# Nanobody replacements against a Rhodobacterales acylphosphatase

Target, acylphosphatase from Rhodobacterales: MTTVAMKARVTGRVQGVAFRTWARAEALRHGLTGWVRNEPDGSVRALLMGPSDSVADMVRHMGRGPGAASVKDVLTERTDPDPGISGFSITG

Starting nanobody (VHH), 116 residues: EVKLVESGGGLVQPGGSLRLSCAASGSVGIPYEMGWYRQTPGKQRDLVADIRSSGSTNYGDSVKGRFTISRDNTKNTVYLQMNSLKPEDTAVYYCYGLSNNYTLYWGQGTQVTVSS

Co-folded model of the target and the binder:
């Protein structure tokens, strides 16, 4: 099992639509650690850490989002795992 | 960087078949995953099928047994064979790809209409 860490930026109509709450629930269901937050530019950013297949599933799910969301892009970048993070939290 | 081009949509009678294609081009290696979502007006996109570079496949519950996804890695192309089509399969079908860096790319969509 390979652990990866990915930063994601989600664009579209993704704030004010319960995206972060939905994303936390989905991430925990896949056994991921990390965080999700709104950004001032209207996007949502996340750190996704866990098994490579679970991170891939999570990115795909974020492309759909919760029912009220309209996701345009999910852009990712590899980063180093942060061992100081446990669980999956909403940080902003 | 990655461009996805769908083809194969159209009008078909209930019980009929269609085959969709989606070719990935641009600065691509073999994408980690390719697949299809579909969307009816006013509704969220639903997963139809996906296939990973390993050959592993996944299907939405409503299409299991009727649709088959396959992949030609030499052409970076994914195919969706849709059999036993029903009116509820009517939607815009969007190809998507996950790059090796897990960036998600969408195609522009192709209309599938199942109607008498």
């Amino acid at each position: 099992m390979t652990t990866v860490a990915m930063k994601a930026r989600v664009t579209g109509r993704v704030q004010g639509v319960a995206f972060r709450t939905w994303a936390r629930a989905e991430a925990l269901r896949h056994g991921l650690t990390g965080w999700v937050r709104n950004e001032p530019d209207g996007s949502v950013r996340a750190l996704l850490m866990g098994p490579s297949d679970s991170v891939a599933d999570m990115v795909r799910h974020m492309g759909r989002g919760p029912g009220a969301a309209s996701v345009k892009d999910v852009l990712t970048e590899r980063t180093d795992p942060d061992p100081g993070i446990s669980g999956f939290s909403i940080t902003g | 960087e990655v461009k996805l081009v769908e083809s194969g949509g159209g009008l078909v009678q209930p019980g009929g078949s269609l085959r969709l294609s989606c070719a990935a081009s641009g600065s691509v290696g073999i994408p980690y995953e390719m697949g299809w979502y579909r969307q009816t007006p006013g509704k969220q996109r639903d997963l139809v099928a996906d296939i990973r570079s390993s050959g592993s496949t996944n299907y939405g519950d409503s299409v299991k047994g009727r649709f088959t996804i396959s992949r030609d890695n030499t052409k970076n192309t994914v195919y969706l064979q849709m059999n036993s089509l029903k009116p509820e399969d009517t939607a815009v079908y969007y190809c998507y790809g996950l790059s090796n860096n897990y960036t998600l790319y969408w195609g522009q969509g192709t209309q599938v209409t199942v109607s008498s």

The target site comprised a helical stretch from D53 to R64, the loop after it, and strand residues M6 and K72 to T76. Numbering ran sequentially along each chain, without an antibody scheme, and residues below belong to the nanobody unless assigned to the target.

All structures and binding outcomes were predictions from modeling, and none was measured. Each mutant was built on and compared with the reference, the best design up to that point. The first reference was the starting nanobody, which could not be placed reliably on the target.

## 1. R52→L/L98→I/Y102→N

The R52→L/L98→I/Y102→N mutant was a poorer predicted binder than the reference. It removed a positive charge from CDR2, while in CDR3 it moved the branch point of one side chain and exchanged an aromatic ring for a small amide. Neither design had a dependable placement, so contacts could not explain the decline.

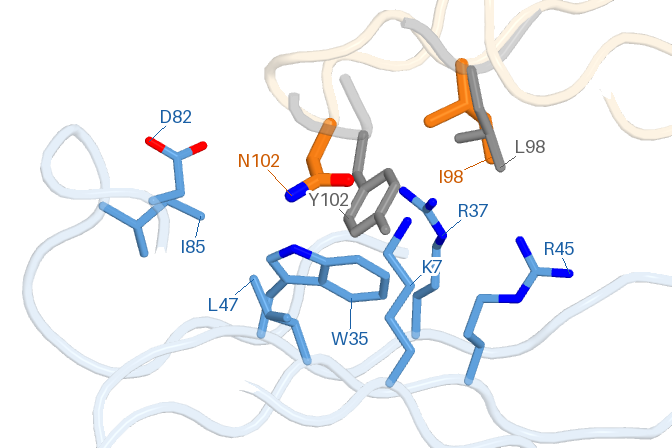
L98→I and Y102→N near target W35, R37 and R45, with the old binder laid onto the new pose, old side chains in gray, new ones in orange and target residues in blue. In every panel, a dashed line is a polar contact in that particular model; only those that persist from model to model count as bonds in the text.

## 2. Y102→V

Y102→V was predicted to weaken binding. Valine kept this CDR3 position hydrophobic but gave up the reach and hydroxyl of tyrosine. The binding mode remained uncertain, and the tyrosine was retained.

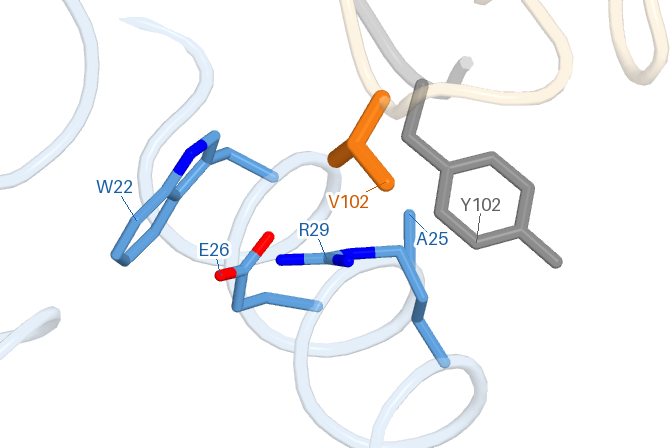
Y102→V with target W22, A25, E26 and R29, the old binder laid onto the new pose.

## 3. Y102→K

With Y102→K, the mutant came out behind in the prediction. Lysine put a flexible, positively charged chain in place of the ring. No reliable complex emerged to show whether the charge or the change of shape was responsible.

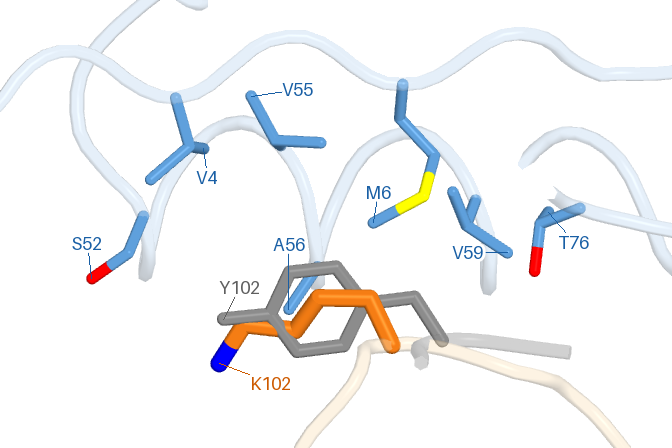
Y102→K with target M6, V55, A56, V59 and T76.

## 4. R52→N/T103→L

Predicted binding was weaker for R52→N/T103→L. The pair shortened and neutralized a CDR2 side chain and replaced a small polar CDR3 residue with a larger hydrocarbon. The nanobody still had no settled position, and the effects of the replacements could not be separated.

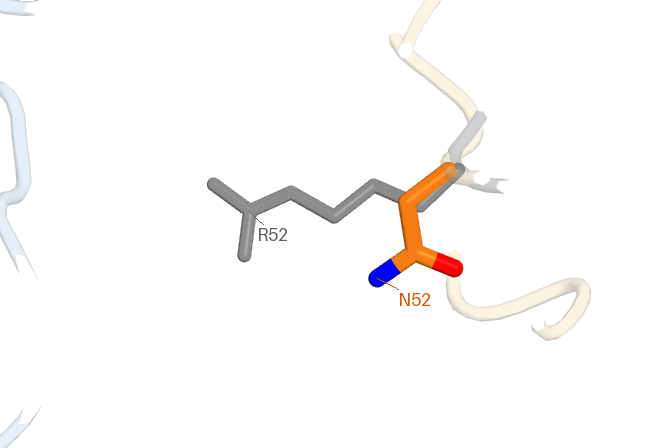
R52→N, with the old binder laid onto the new pose and no target residue close enough to be drawn.

## 5. R52→K/N101→Q

R52→K/N101→Q was predicted to be damaging. Both replacements were conservative: lysine preserved the CDR2 charge, and glutamine extended the CDR3 amide by a methylene group. With the complex unresolved, the loss had no structural explanation.

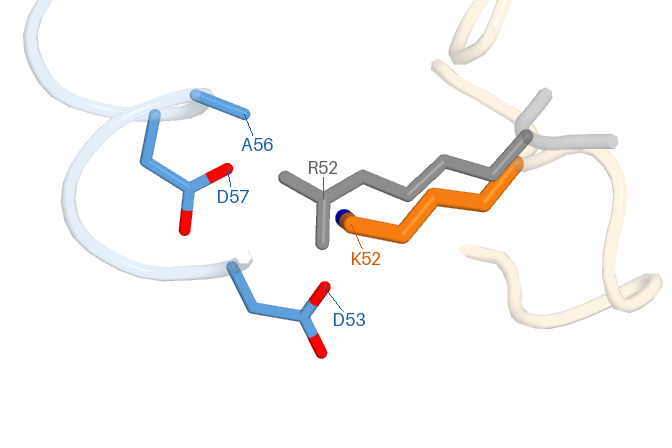
R52→K with target D53, A56 and D57.

## 6. Y32→W

The CDR1 replacement Y32→W gave a poorer predicted binder. Tryptophan offered a broader ring system but lacked the tyrosine hydroxyl. The model gave no trustworthy contacts by which to judge either difference.

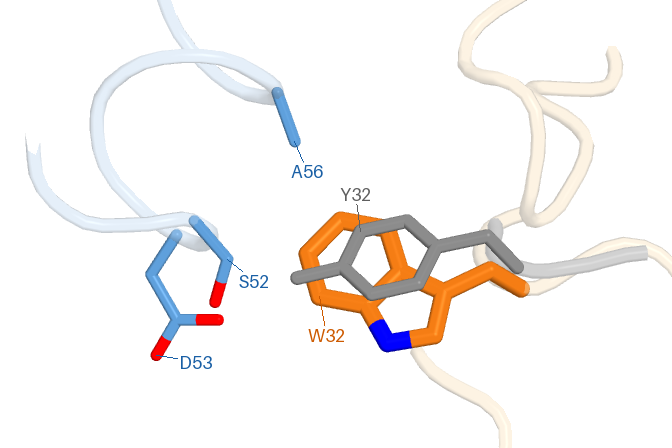
Y32→W with target S52, D53 and A56.

## 7. Y96→W

Y96→W came out behind the reference in the prediction. The same ring enlargement, now at the base of CDR3, also left the docking uncertain. The starting sequence remained the reference.

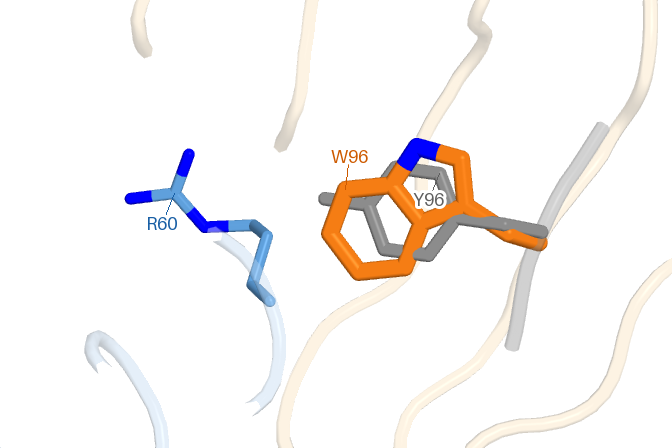
Y96→W with target R60.

## 8. T103→N/L104→F

T103→N/L104→F was predicted to strengthen binding, and this mutant became the reference. The model now placed the nanobody with confidence. In CDR3, N103 lay against target L75 and hydrogen-bonded to target T76, including its backbone. F104 rested against target R60, G63 and V74, and its main chain hydrogen-bonded to that of V74.

CDR3 thus ran along the target strand, with a ring reaching toward the helix. Glycine has no side chain, so target G63 plausibly left room for a flat phenyl group, while the asparagine amide suited the polar groups of T76. Neither replacement was tested alone, so the gain belonged to the pair.

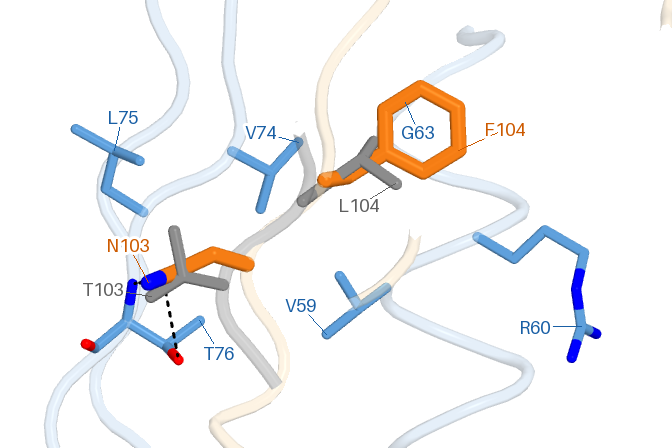
T103→N and L104→F with target R60, G63, V74, L75 and T76.

## 9. Y102→P/N103→D/Y105→G

Predicted binding was far weaker with Y102→P/N103→D/Y105→G, and the defined binding mode disappeared. In the reference, Y102 had contacted target M6, V55, A56 and T76 and made a backbone hydrogen bond to T76. N103 had also bonded to that threonine, and both N103 and Y105 had touched target L75.

Proline lacks a backbone NH, aspartate lacks the side-chain hydrogen-bond donor of asparagine, and glycine offers no side-chain surface. Any of these could have loosened CDR3 from the strand.

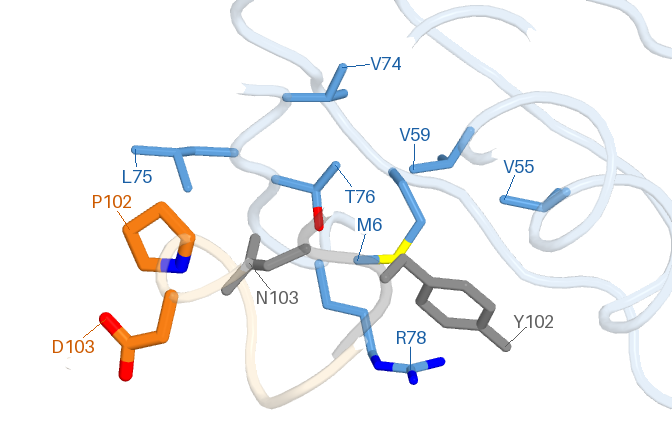
Y102→P and N103→D with target M6, V74, L75 and T76, the mutant laid onto the earlier design's pose.

## 10. Y102→S/F104→I

Y102→S/F104→I was a much poorer predicted binder, with no reliable placement. Serine was probably too small and polar to cover the hydrophobic patch at target M6, V55 and A56. Isoleucine, branched close to the backbone, may not have matched the fit of F104 against target R60, G63 and V74. The share of each in the loss was unknown.

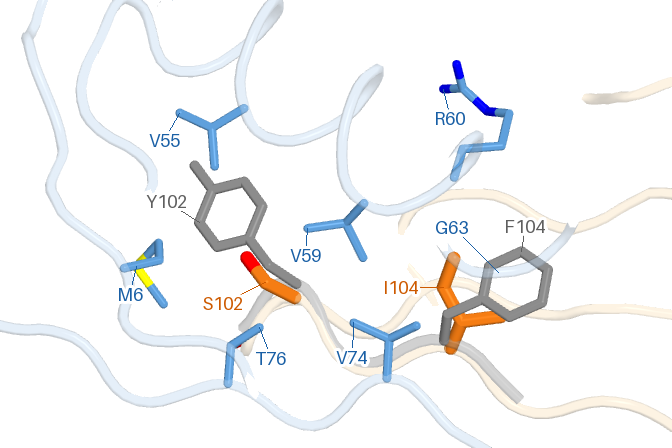
Y102→S and F104→I with target M6, V55, R60, G63 and V74, the mutant laid onto the earlier design's pose.

## 11. E33→D

E33→D was predicted to be advantageous and was carried forward. In CDR1, E33 had leaned against target R60 and formed a salt bridge with it. The shorter D33 kept the salt bridge without the additional packing. Aspartate may have held the charge with less flexibility or crowding, although the contacts alone did not explain the gain.

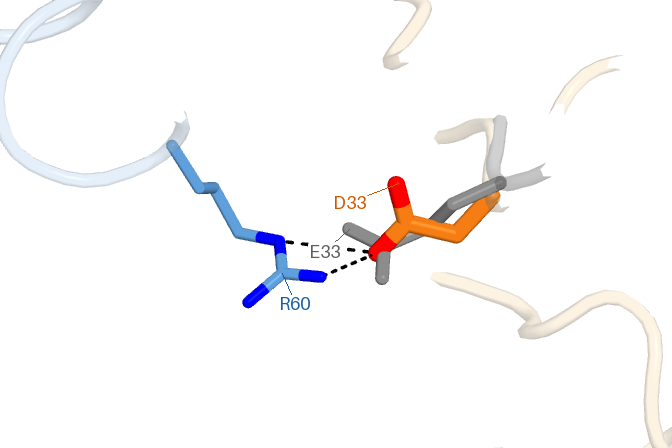
E33→D with target R60.

## 12. Y32→H/N101→Q/Y102→L

The Y32→H/N101→Q/Y102→L mutant came out ahead in the prediction and became the reference. Y32 had hydrogen-bonded to target D53 and rested on target A56, whereas H32 only grazed A56. Q101 preserved the backbone hydrogen bond from position 101 to target T76. L102 also kept its backbone bond to T76 and stayed against target M6 and A56, but lost the tyrosine's packing with V55 and T76.

Leucine was a reasonable chemical match for the methionine and alanine. Still, the smaller set of contacts did not account for the improvement, and this comparison singled out no replacement.

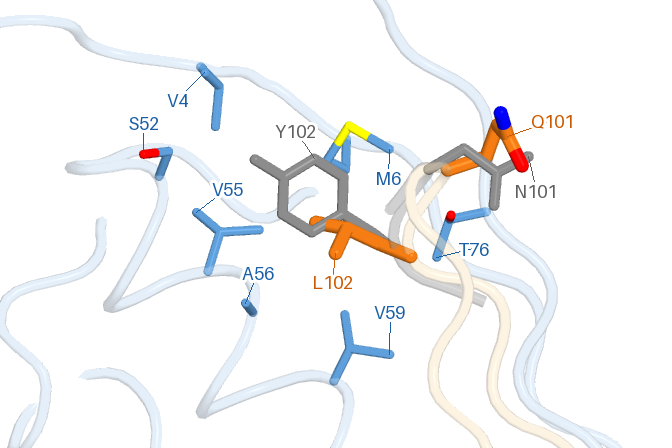
N101→Q and Y102→L with target M6, V55, A56 and T76.

## 13. H32→Y

On its own, H32→Y was predicted to weaken binding. The tyrosine recovered its hydrogen bond to target D53 and its fuller contact with target A56, yet histidine was favored in this background and was kept. The larger ring may have carried a cost in crowding or desolvation that the contacts did not reveal.

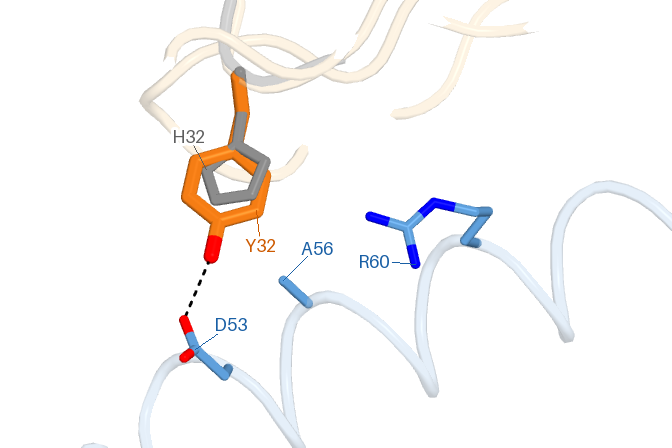
H32→Y with target D53, A56 and R60.

## 14. H32→V/Q101→T

H32→V/Q101→T fell far behind the reference in the prediction. V32 made no lasting contact with the target, while T101 retained the backbone hydrogen bond to target T76. Farther away, framework Q44 lost its contact with target R64.

These local changes seemed small for so large a loss. Both new residues were β-branched and may have altered the loop shapes, shifting how the framework met the target.

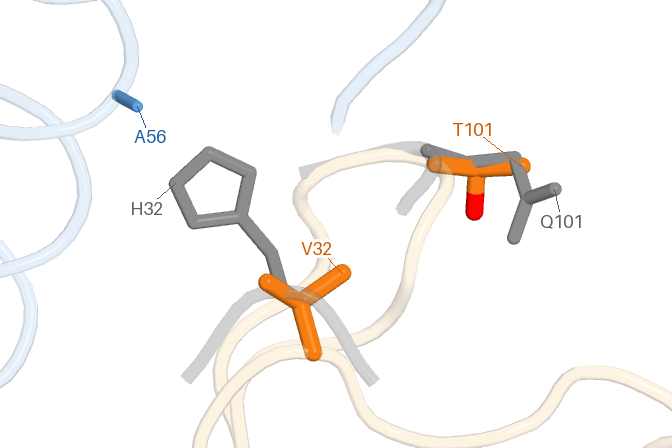
H32→V and Q101→T with target A56.

## 15. L102→Y/N103→T/F104→L

L102→Y/N103→T/F104→L was predicted to be severely damaging. It returned these CDR3 positions to their starting residues, and the model could no longer dock the nanobody reliably. In the reference, this segment had linked target M6, A56, R60 and G63 with the strand at V74 to T76.

Y102 had been compatible with a defined complex in mutants 8 and 11, so the loss of N103 and F104 together was the likelier cause.

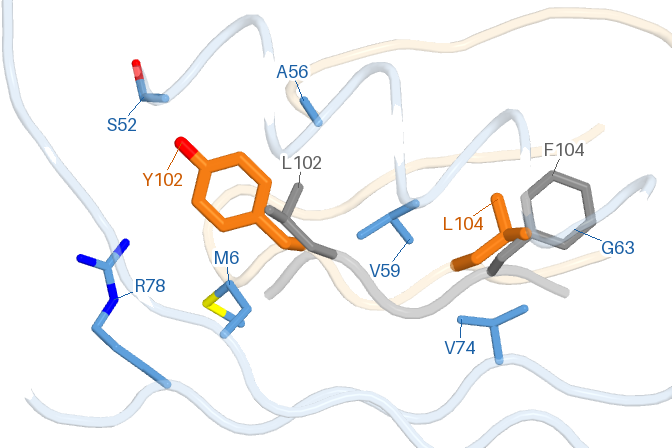
L102→Y and F104→L with target M6, A56, V59, G63 and V74.

## 16. H32→Y/D33→S/S56→E

Predicted binding was stronger with H32→Y/D33→S/S56→E, which became the reference. Y32 again hydrogen-bonded to target D53 and lay against target A56. S33 gave up the salt bridge to target R60 and had no persistent target contact. Position 56 in CDR2 had none either, as serine or as glutamate.

Unchanged residues found new partners. Framework Y37 hydrogen-bonded to target R60, and D50 in CDR2 formed a salt bridge with it. R52 no longer sat close to the like charge of target R60 and gained a salt bridge with target D53.

Removing D33 may have freed the target arginine for this better arrangement of charges, although an indirect effect of E56 could not be excluded. Because H32→Y alone had been unfavorable, the gain appeared to depend on one or both accompanying replacements.

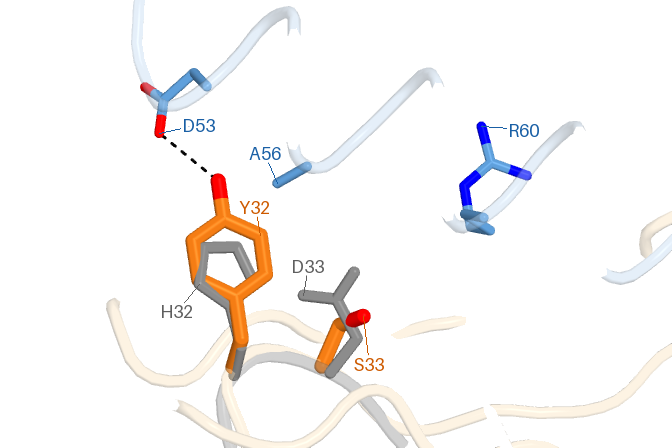
H32→Y and D33→S with target D53, A56 and R60.

## 17. Y32→R/F104→Y

The Y32→R/F104→Y mutant was a far poorer predicted binder, and its position on the target became uncertain. Y32 had engaged target D53 and A56. Arginine could in principle pair with that aspartate, but it also added positive charge near R52 and target R60. Y104 added a hydroxyl to the ring that had fitted against target R60, G63 and V74, perhaps without room or a bonding partner for it. Either replacement could have caused the loss.

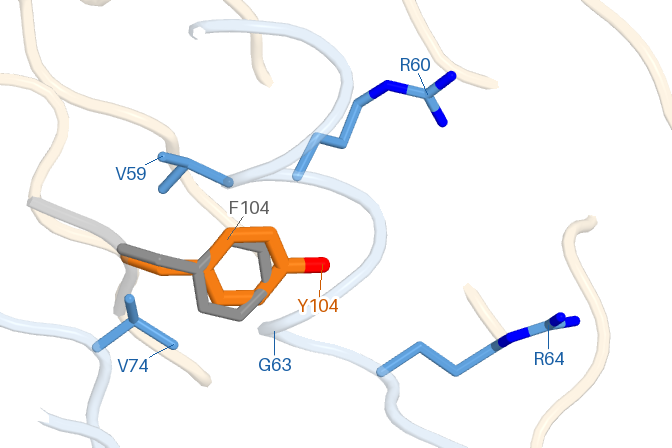
F104→Y with target V59, R60, G63, R64 and V74.

## The best design and what the predictions favored

Mutant 16 was the best design overall. It carried E33→S/S56→E/N101→Q/Y102→L/T103→N/L104→F relative to the start, and was a far better predicted binder with a confidently modeled interface.

Final nanobody: EVKLVESGGGLVQPGGSLRLSCAASGSVGIPYSMGWYRQTPGKQRDLVADIRSSGETNYGDSVKGRFTISRDNTKNTVYLQMNSLKPEDTAVYYCYGLSNQLNFYWGQGTQVTVSS

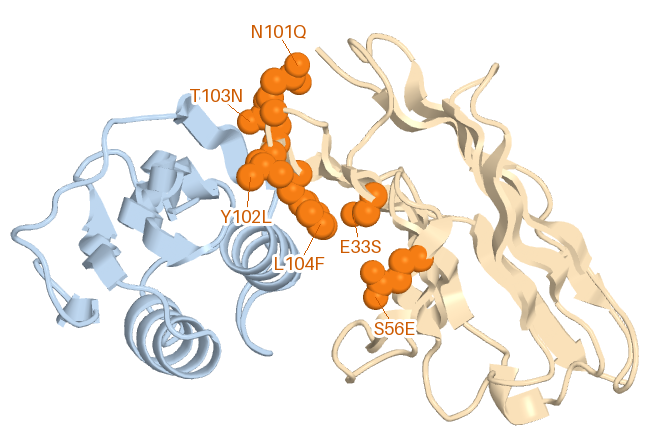
The whole final complex, with the target in pale blue, the nanobody in pale orange and side chains that differ from the start as orange spheres.

The predictions favored a CDR3 that followed the target strand, with backbone hydrogen bonds from positions 101 and 102 to target T76 and from 104 to target V74. The central side chains were an amide at 103, facing target T76, and a phenyl ring at 104, over target G63. Around them, sizable hydrophobic residues covered the surface: leucine or tyrosine at 102 against target M6 and A56, L98 against target A56 and V59, and Y105 against target L75.

Along the helix, the predictions favored complementary charges and hydrogen bonds. R52 paired with target D53 and D57, while D50, Y37 and Y96 surrounded target R60. Framework Q44, D46 and the R45 backbone held target R64, and W106 bonded to the backbone of target G63 and V71. Position 32 suited histidine or tyrosine depending on the background, and position 33 did not need to be acidic when D50 engaged target R60.

The predictions argued against positive charge crowded near target R60 and against disturbing the N103 and F104 pair. Proline or serine at 102, glycine at 105, valine or arginine at 32 and threonine at 101 also warranted caution, though each appeared only alongside other replacements.